Client: How does a nanobody grip a patch of strands and loops where glutamates sit among tyrosines and threonines? My target is the LPS export ABC transporter periplasmic protein LptC, from a Poribacteria bacterium.

Target: MLTFWNNTCLVFFMSLCLVVIGCEREEENQPAEPTPTQQLETFSMQHRKAGILKWTLVGDTSTTVGDSPQERGNKVVIQNPKVQIFEEGKVSLTLTAKTGKFFSTGPERENLFLYGEVVGVNEKGSLYTEELQWKNKDGTLYSPTEVKIVRGDSTWYGTEMVANPNLETVKMSKNQFKLYPKDEETNE

Starting nanobody: QVQLVESGGGLVQAGGSLRLSCAASGRTSSIYGMGWFRQAQGKEREFVATIGRRFGSKYYTNSVKGRFTISRDDATNTVYLQMNSLKPEDTAIYYCAASTSPYWSGVDQPSRYDYWGQGTQVTVSS

Modelled complex:
């Protein structure tokens, strides 16, 4: 009756059926109720287009979240995601973040959102931002926040970035900012 | 809570320069950007410049580009506005503002800023 916090308990829902049976009322005598647990301990998915692998996503845990007026579309929220974007059969960019969100329906369907200390790395450089979006239909990356890109000895800063996965085409579309080399910012 | 204290305002002849400072104190780790607004007598508060916390990205209103430079000192949580080639039209109360949002859409709007200083007067005489 009152184990809903414990669905948890179960701590771990290693097998959904067993958990349901075991949840029949396990009240630990702790001062506070245990926190609910995630449905999955490790999450993995991949996306293909016409049979060709486009990206992979793995994460530590995941939670499924349904459509709501505040945020349309069914989605999966992933903790500590690692994403690999492929081009021509090879990893073009590896991304990590604190939280990820993948939409399976709605206006953002098939898009990925990464939040918190986002880092992108490939052979040519690295990308740092607070939010990064993969726009699946266009095959582009977008950031609505500050962005830092390091390529060789050059560092580029900007906001509202649009880029391709290999980071060779990068636009900072806010017309009142300049993307400029690190050595031109020496006084900051 | 974050407190913002401006300084450096004053009276200056047209063509001259002033440097405004804004020191932030309190829970400054929540701040993603700091900037300057100004309000001339009888007018609405208008955006001047902002600088991002993480990487120092800068944004200026068109009328000050090339004349004003925003900068920051991370060690002291202080933001500066270097104002060169001042014009009588730059006369206003200058307010420091700080935002807890990492987003840059609408960064020129007062509603994006959660904390405000008390203002410092800048007067540019002909």
């Amino acid at each position: 009756m009152l184990t809903f916090w414990n669905n948890t308990c179960l701590v771990f829902f290693m097998s959904l059926c067993l958990v349901v049976i075991g949840c029949e009322r396990e009240e630990e005598n702790q001062p506070a109720e245990p926190t609910p647990t995630q449905q999955l301990e490790t999450f993995s998915m991949q996306h293909r287009k016409a049979g060709i692998l486009k990206w992979t996503l793995v994460g530590d845990t995941s939670t499924t979240v349904g459509d709501s007026p505040q945020e349309r579309g069914n989605k999966v929220v992933i903790q500590n995601p690692k994403v690999q974007i492929f081009e021509e059969g090879k990893v073009s960019l590896t991304l990590t973040a604190k939280t990820g969100k993948f939409f399976s329906t709605g206006p953002e369907r098939e898009n990925l959102f990464l939040y918190g200390e986002v880092v992108g790395v490939n052979e040519k450089g690295s990308l740092y931002t607070e939010e990064l979006q993969w726009k699946n239909k266009d095959g582009t990356l977008y950031s609505p926040t500050e962005v830092k890109i390091v390529r060789g000895d050059s560092t580029w800063y900007g906001t509202e970035m649009v880029a391709n996965p290999n980071l060779e085409t990068v636009k900072m579309s806010k017309n009142q900012f300049k993307l400029y080399p690190k050595d031109e910012e020496t006084n900051e | 809570q974050v407190q913002l204290v401006e300084s450096g305002g004053g009276l200056v002849q047209a063509g001259g320069s002033l440097r405004l400072s804004c020191a932030a104190s309190g829970r400054t780790s929540s701040i993603y950007g700091m900037g300057w607004f100004r309000q001339a007598q009888g007018k609405e508060r208008e955006f001047v410049a902002t600088i991002g916390r993480r990487f120092g990205s800068k944004y200026y209103t068109n009328s000050v580009k090339g004349r004003f430079t925003i900068s920051r000192d991370d060690a002291t949580n202080t933001v500066y506005l270097q104002m060169n080639s001042l014009k009588p039209e730059d006369t206003a109360i200058y307010y420091c503002a700080a935002s807890t949002s990492p987003y840059w859409s609408g960064v020129d709007q007062p509603s994006r800023y959660d904390y405000w200083g008390q203002g410092t007067q800048v007067t540019v005489s002909s």

Consultant: It has to accommodate charged, polar and aromatic groups side by side, initially using mostly CDR2 and CDR3. Every structure here, and every gain, loss or tie, is a computational estimate rather than a measurement. Numbering is sequential along each chain, and the parent is the best nanobody so far.

Client: Before I order Tyr32Ala, Phe55Leu, Tyr59Phe and Pro102Ala together, do they hurt binding?

Consultant: Yes, predicted binding suffers badly. In the parent, CDR1's Tyr32 rests on target Glu130, CDR3's Pro102 on Thr145, and CDR2's Phe55 on several residues, while Tyr59 grazes target Lys174. The mutant has no reliable pose, and no single mutation can be blamed.

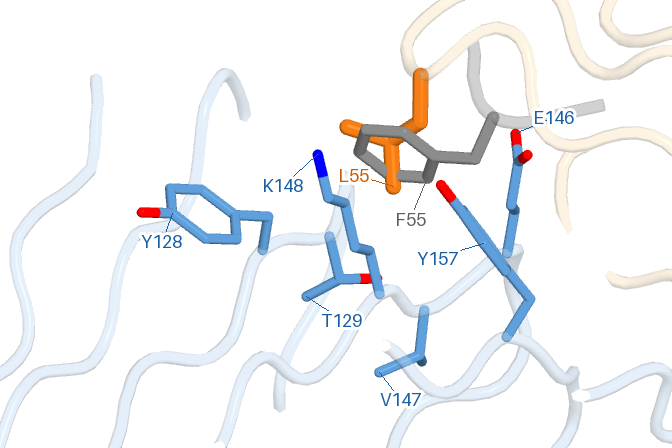
Phe55Leu near target Tyr128, Val147 and Tyr157, with the old side chain gray, the new orange and target residues blue. These views use one predicted model apiece and draw its polar contacts as dashes; the text goes by what most predictions agree on, which may be fewer bonds.

Client: Would Gly56Gln with Ser105Arg bind any differently?

Consultant: Yes, more strongly by prediction, so this becomes the parent. Position 56 in CDR2 keeps its backbone hydrogen bond to target Glu146, as does 105 in CDR3 to Glu160, while binder Tyr32 leaves Glu130. These contacts don't explain the gain.

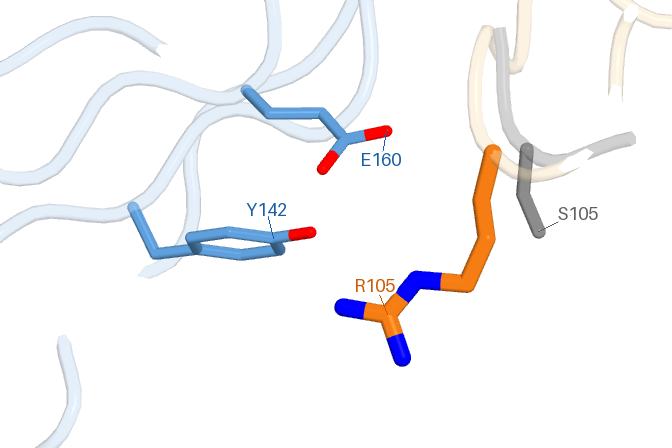
Ser105Arg beside target Tyr142 and Glu160.

Client: Would Lys58Leu make a stronger or weaker binder?

Consultant: Much weaker, as modelled. This CDR2 lysine only brushes target Gln176 and Phe177, and leucine brushes Gln176 and Lys178. But the pose shifts, and binder Trp104 comes off target Thr145. Perhaps a greasy side chain sits poorly at this largely polar edge.

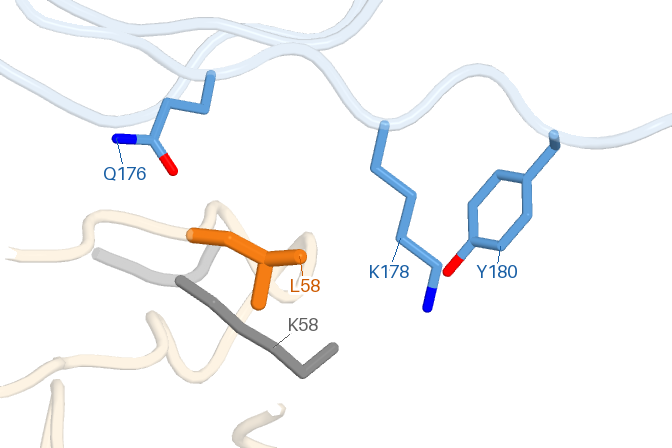
Lys58Leu near target Gln176, Lys178 and Tyr180.

Client: Does Ser57Gly favour binding or disfavour it?

Consultant: It heavily disfavours predicted binding. Ser57 lies against target Glu146, hydrogen bonding through backbone and side chain, and with glycine no dependable pose emerges. Removing the side chain probably costs packing and loosens CDR2.

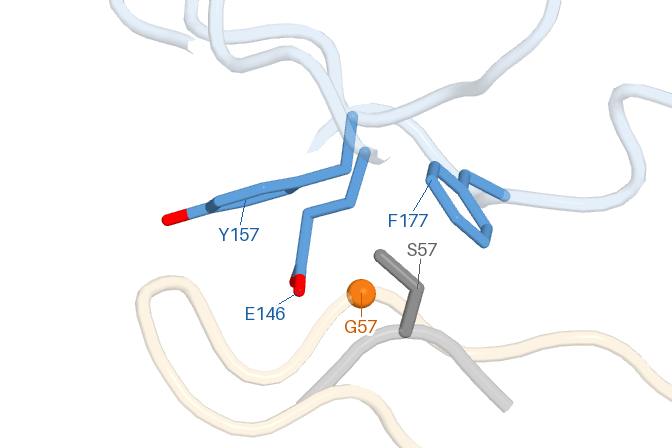
Ser57Gly near target Glu146 and Tyr157.

Client: Does Arg54Ile retain less affinity than the parent?

Consultant: Yes, far less is expected. In CDR2, Arg54 packs and forms a salt bridge with target Glu130, bonds to Thr129's backbone, and offers its own backbone to Glu146. Isoleucine has neither the charge nor side-chain donors, which may be why no convincing complex forms.

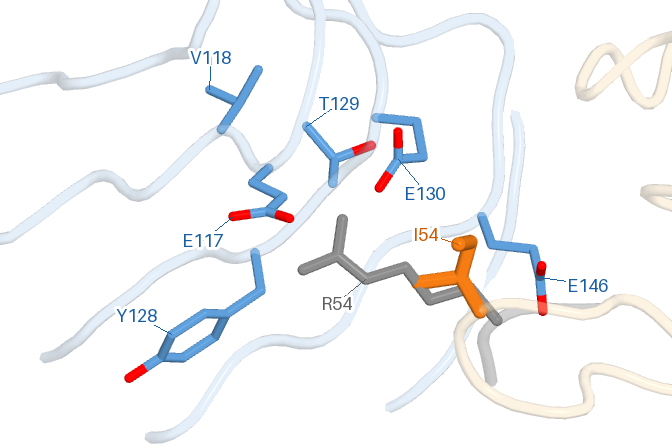
Arg54Ile near target Thr129, Glu130 and Glu146.

Client: Would combining Gly52Ala, Gln56Gly, Tyr103Ser and Arg105Ser hurt binding?

Consultant: Yes, predicted binding suffers. In CDR3, Ser103 gives up tyrosine's hydrogen bond to target Glu131 and most of its packing, and Ser105 loses the bond to Glu160. In CDR2, Ala52 presses on target Glu146 and Gly56 keeps its bond there. The pose shifts: binder Tyr32 and Pro102 gain Glu130, but Arg53 and Trp104 lose contacts. The blame can't be apportioned.

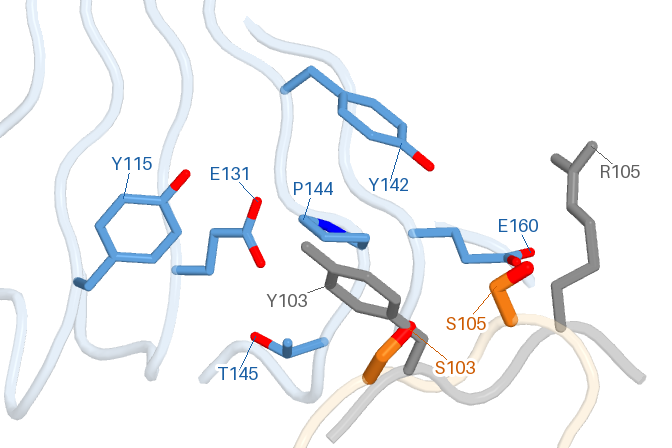
Tyr103Ser and Arg105Ser near target Glu131, Pro144 and Glu160.

Client: Would Phe55Leu alone bind any differently?

Consultant: Yes, far more weakly in the prediction. Phe55 packs against target Tyr128, Glu146, Val147, Lys148 and Tyr157, with a backbone bond to Glu146. Leucine yields no trustworthy pose, suggesting that this spot needs a broad, flat ring as well as hydrophobicity.

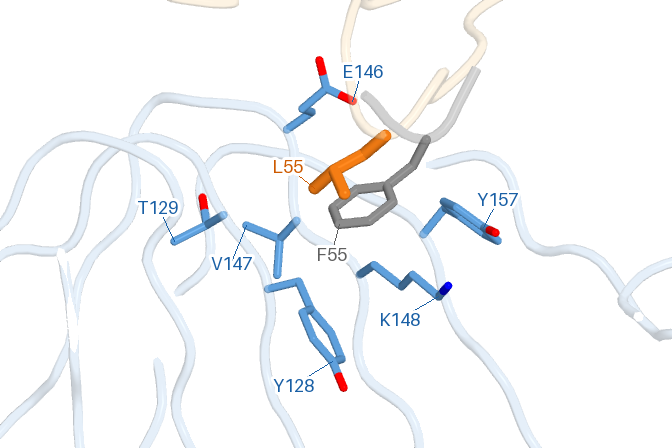
Phe55Leu among target Tyr128, Val147, Lys148 and Tyr157.

Client: Is Phe55Tyr with Trp104Tyr stronger or weaker?

Consultant: Predicted to be much weaker, with no settled pose. The parent's Trp104, in CDR3, covers target Thr145, Glu146 and Thr159 and bonds backbone to backbone with Pro144. A smaller ring there, an added hydroxyl at 55, or both could be responsible.

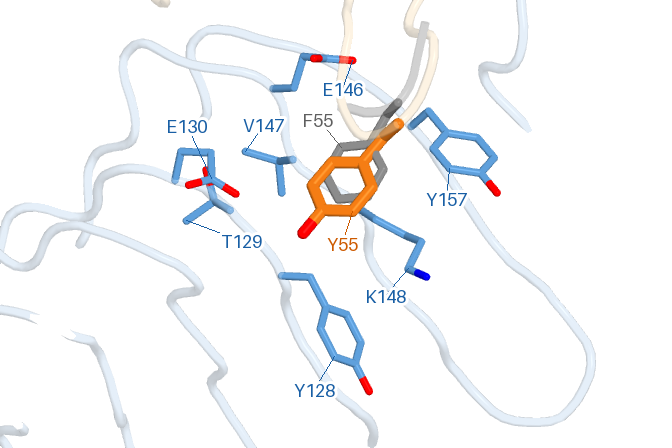
Phe55Tyr among target Tyr128, Val147 and Tyr157.

Client: Does Tyr103Arg favour binding?

Consultant: It favours it, by computation, and becomes the parent. Tyrosine hydrogen bonds to target Glu131 and packs on it, Pro144 and Thr145. Arginine keeps Pro144 and makes a salt bridge with Glu131, so charge pairing plausibly outweighs the lost packing. The pose also shifts, bringing binder Tyr32 and Pro102 against target Glu130.

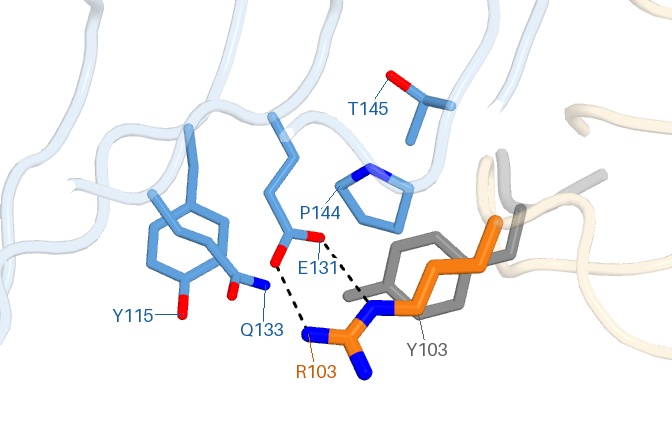
Tyr103Arg near target Glu131, Pro144 and Thr145.

Client: Does Tyr59Asp with Arg103Leu retain less affinity?

Consultant: Yes, less is predicted. Asp59 replaces tyrosine's packing on target Asn175 with a hydrogen bond. Leu103 still meets Pro144 but cannot pair with Glu131, and binder Trp104 loses Thr145. I suspect the missing salt bridge, though an extra acid could also hurt on this glutamate-rich surface.

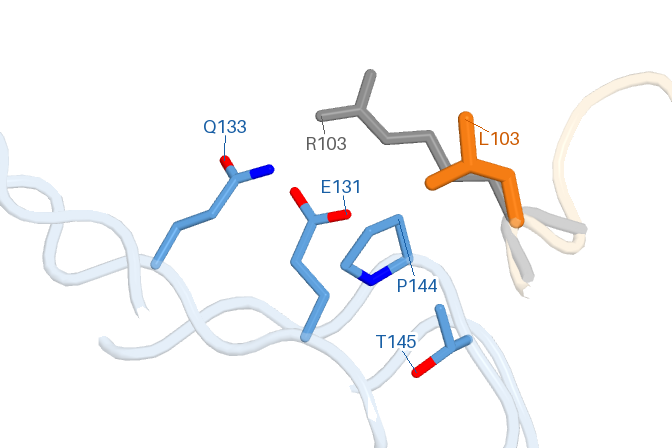
Arg103Leu near target Glu131 and Pro144.

Client: Before I order Tyr59Arg, does it hurt binding?

Consultant: No, it's computed to be essentially neutral, so the parent stays. Tyrosine leans on target Asn175, while arginine finds no lasting partner. That packing apparently contributes little.

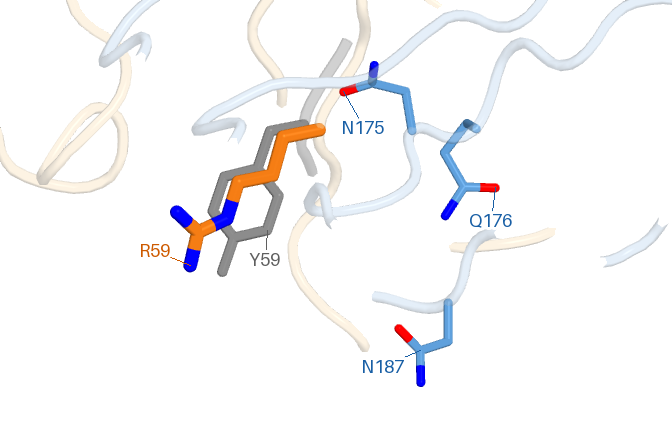
Tyr59Arg near target Asn175 and Gln176.

Client: Would Lys58Asn bind any differently?

Consultant: Essentially no differently in the model, and it isn't kept. Lysine's light touch on target Gln176 and Phe177 disappears. The charge seems dispensable, so leucine's trouble more likely reflects its shape or greasiness.

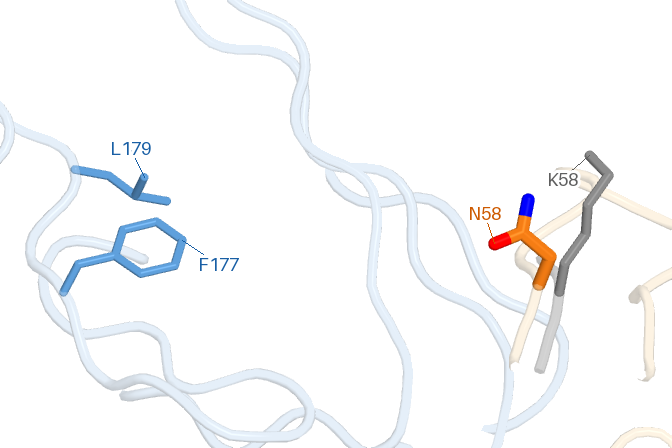
Lys58Asn near target Phe177 and Leu179.

Client: Stronger or weaker with Gly52Ser, Phe55Asn, Gln56Ala and Arg103Thr?

Consultant: Far weaker, predictions say, with no credible pose. The binder gives up both its ring at 55 and the charge facing target Glu131. Either could matter, as could the changes at 52 and 56 beside target Glu146.

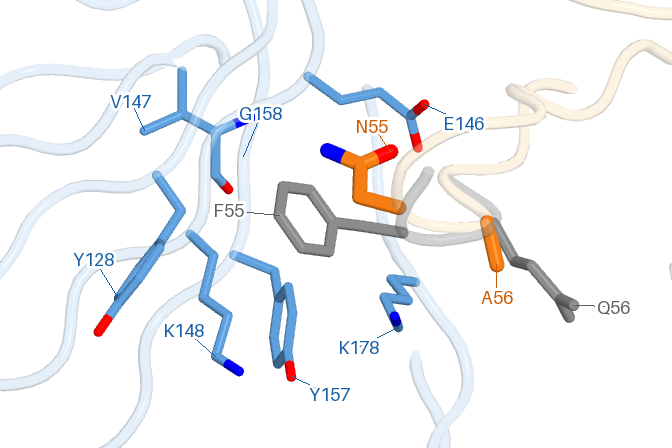
Phe55Asn and Gln56Ala laid onto the parent's pose, near target Tyr128, Glu146 and Tyr157.

Client: Do Gly33Ser and Val107Ile together favour binding or disfavour it?

Consultant: Neither, the prediction suggests, so the parent stands. These positions, in CDR1 and CDR3 respectively, make no persistent target contact before or after.

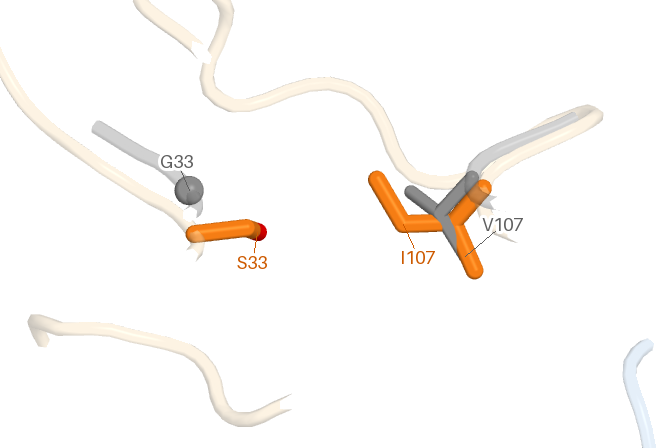
Val107Ile and Gly33Ser, with no target residue close enough to draw.

Client: Does Pro102Thr retain less affinity?

Consultant: No, about the same is expected, and proline stays. Both residues sit against target Glu130 and Thr145, so the ring seems unnecessary. Binder Tyr32 gains packing and a hydrogen bond with target Glu146, without evident benefit.

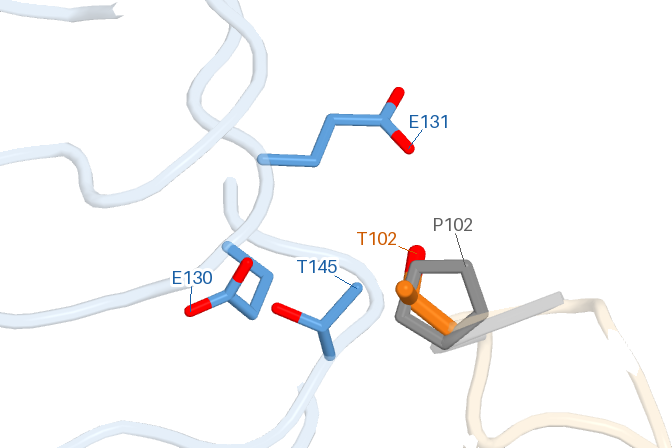
Pro102Thr beside target Glu130, Glu131 and Thr145.

Client: Would Ser57Val, Tyr59Arg, Arg105Pro and Asp108Glu together hurt binding?

Consultant: No, they help predicted binding, giving a new parent. Val57 loses serine's side-chain bond to target Glu146 but keeps the backbone bond, and its packing extends to Tyr157, Gly158 and Thr159. Arg59 leaves target Asn175 for a hydrogen bond to Thr159 and a salt bridge with Glu160. Pro105 trades a backbone bond to Glu160 for packing on it and Pro144, while Glu108 in CDR3 makes no steady contact. Binder Trp104 gains Glu160; Tyr32 and Pro102 lose Glu130. Tyr59Arg alone is neutral, so any benefit from it seems to depend on its companions.

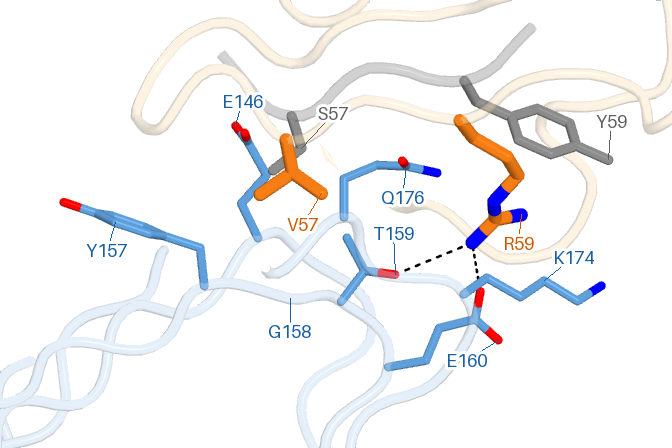
Ser57Val and Tyr59Arg near target Glu146, Tyr157, Thr159 and Glu160.

Client: Would Arg59Ile with Arg103Leu bind any differently?

Consultant: Yes, much more weakly as modelled, with no reliable pose. Neither replacement can pair with a carboxylate, so losing the salt bridges to target Glu160 and Glu131 is the likely cause, though their shares are unknown.

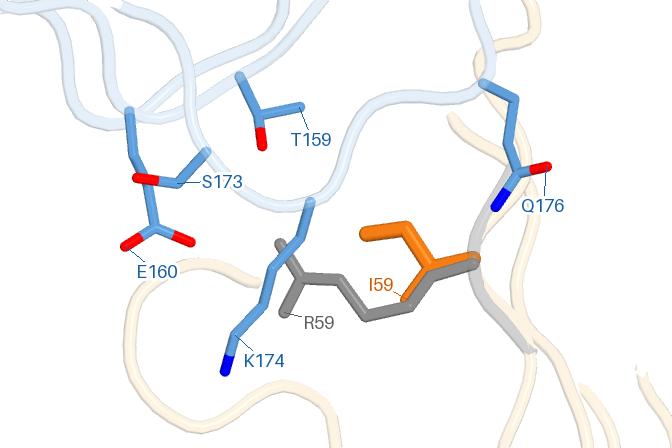
Arg59Ile laid onto the parent's pose, near target Thr159 and Glu160.

Client: Which design comes out best?

Consultant: The one carrying Gly56Gln, Ser57Val, Tyr59Arg, Tyr103Arg, Ser105Pro and Asp108Glu relative to the start. Its predicted binding is far better, and its interface is modelled with confidence.

Final nanobody: QVQLVESGGGLVQAGGSLRLSCAASGRTSSIYGMGWFRQAQGKEREFVATIGRRFQVKRYTNSVKGRFTISRDDATNTVYLQMNSLKPEDTAIYYCAASTSPRWPGVEQPSRYDYWGQGTQVTVSS

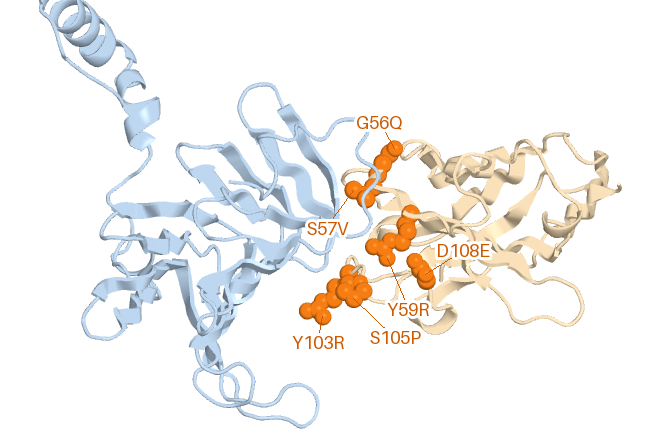
The final complex, with the target pale blue, the binder pale orange and side chains differing from the start as orange spheres.

Client: So what does this target want from a binder?

Consultant: The predictions favour a CDR2 whose backbone, from 53 to 57, hydrogen bonds to target Glu146, with Phe55 packed against target Tyr128, Val147, Lys148 and Tyr157. They favour arginine at binder 54 for Glu130, at 103 for Glu131 and, in the final setting, at 59 for Glu160. The best design also has a compact packing side chain at 57, with Trp104 and Pro105 lying along target Pro144 and Glu160, though these are never varied alone to valine, from tryptophan or to proline.

The binder appears to tolerate asparagine at 58, threonine at 102 and modest changes at 33 and 107. The predictions argue against losing the ring at 55, putting glycine at 57 or leucine at 58, and replacing the glutamate-facing arginines with hydrophobic side chains.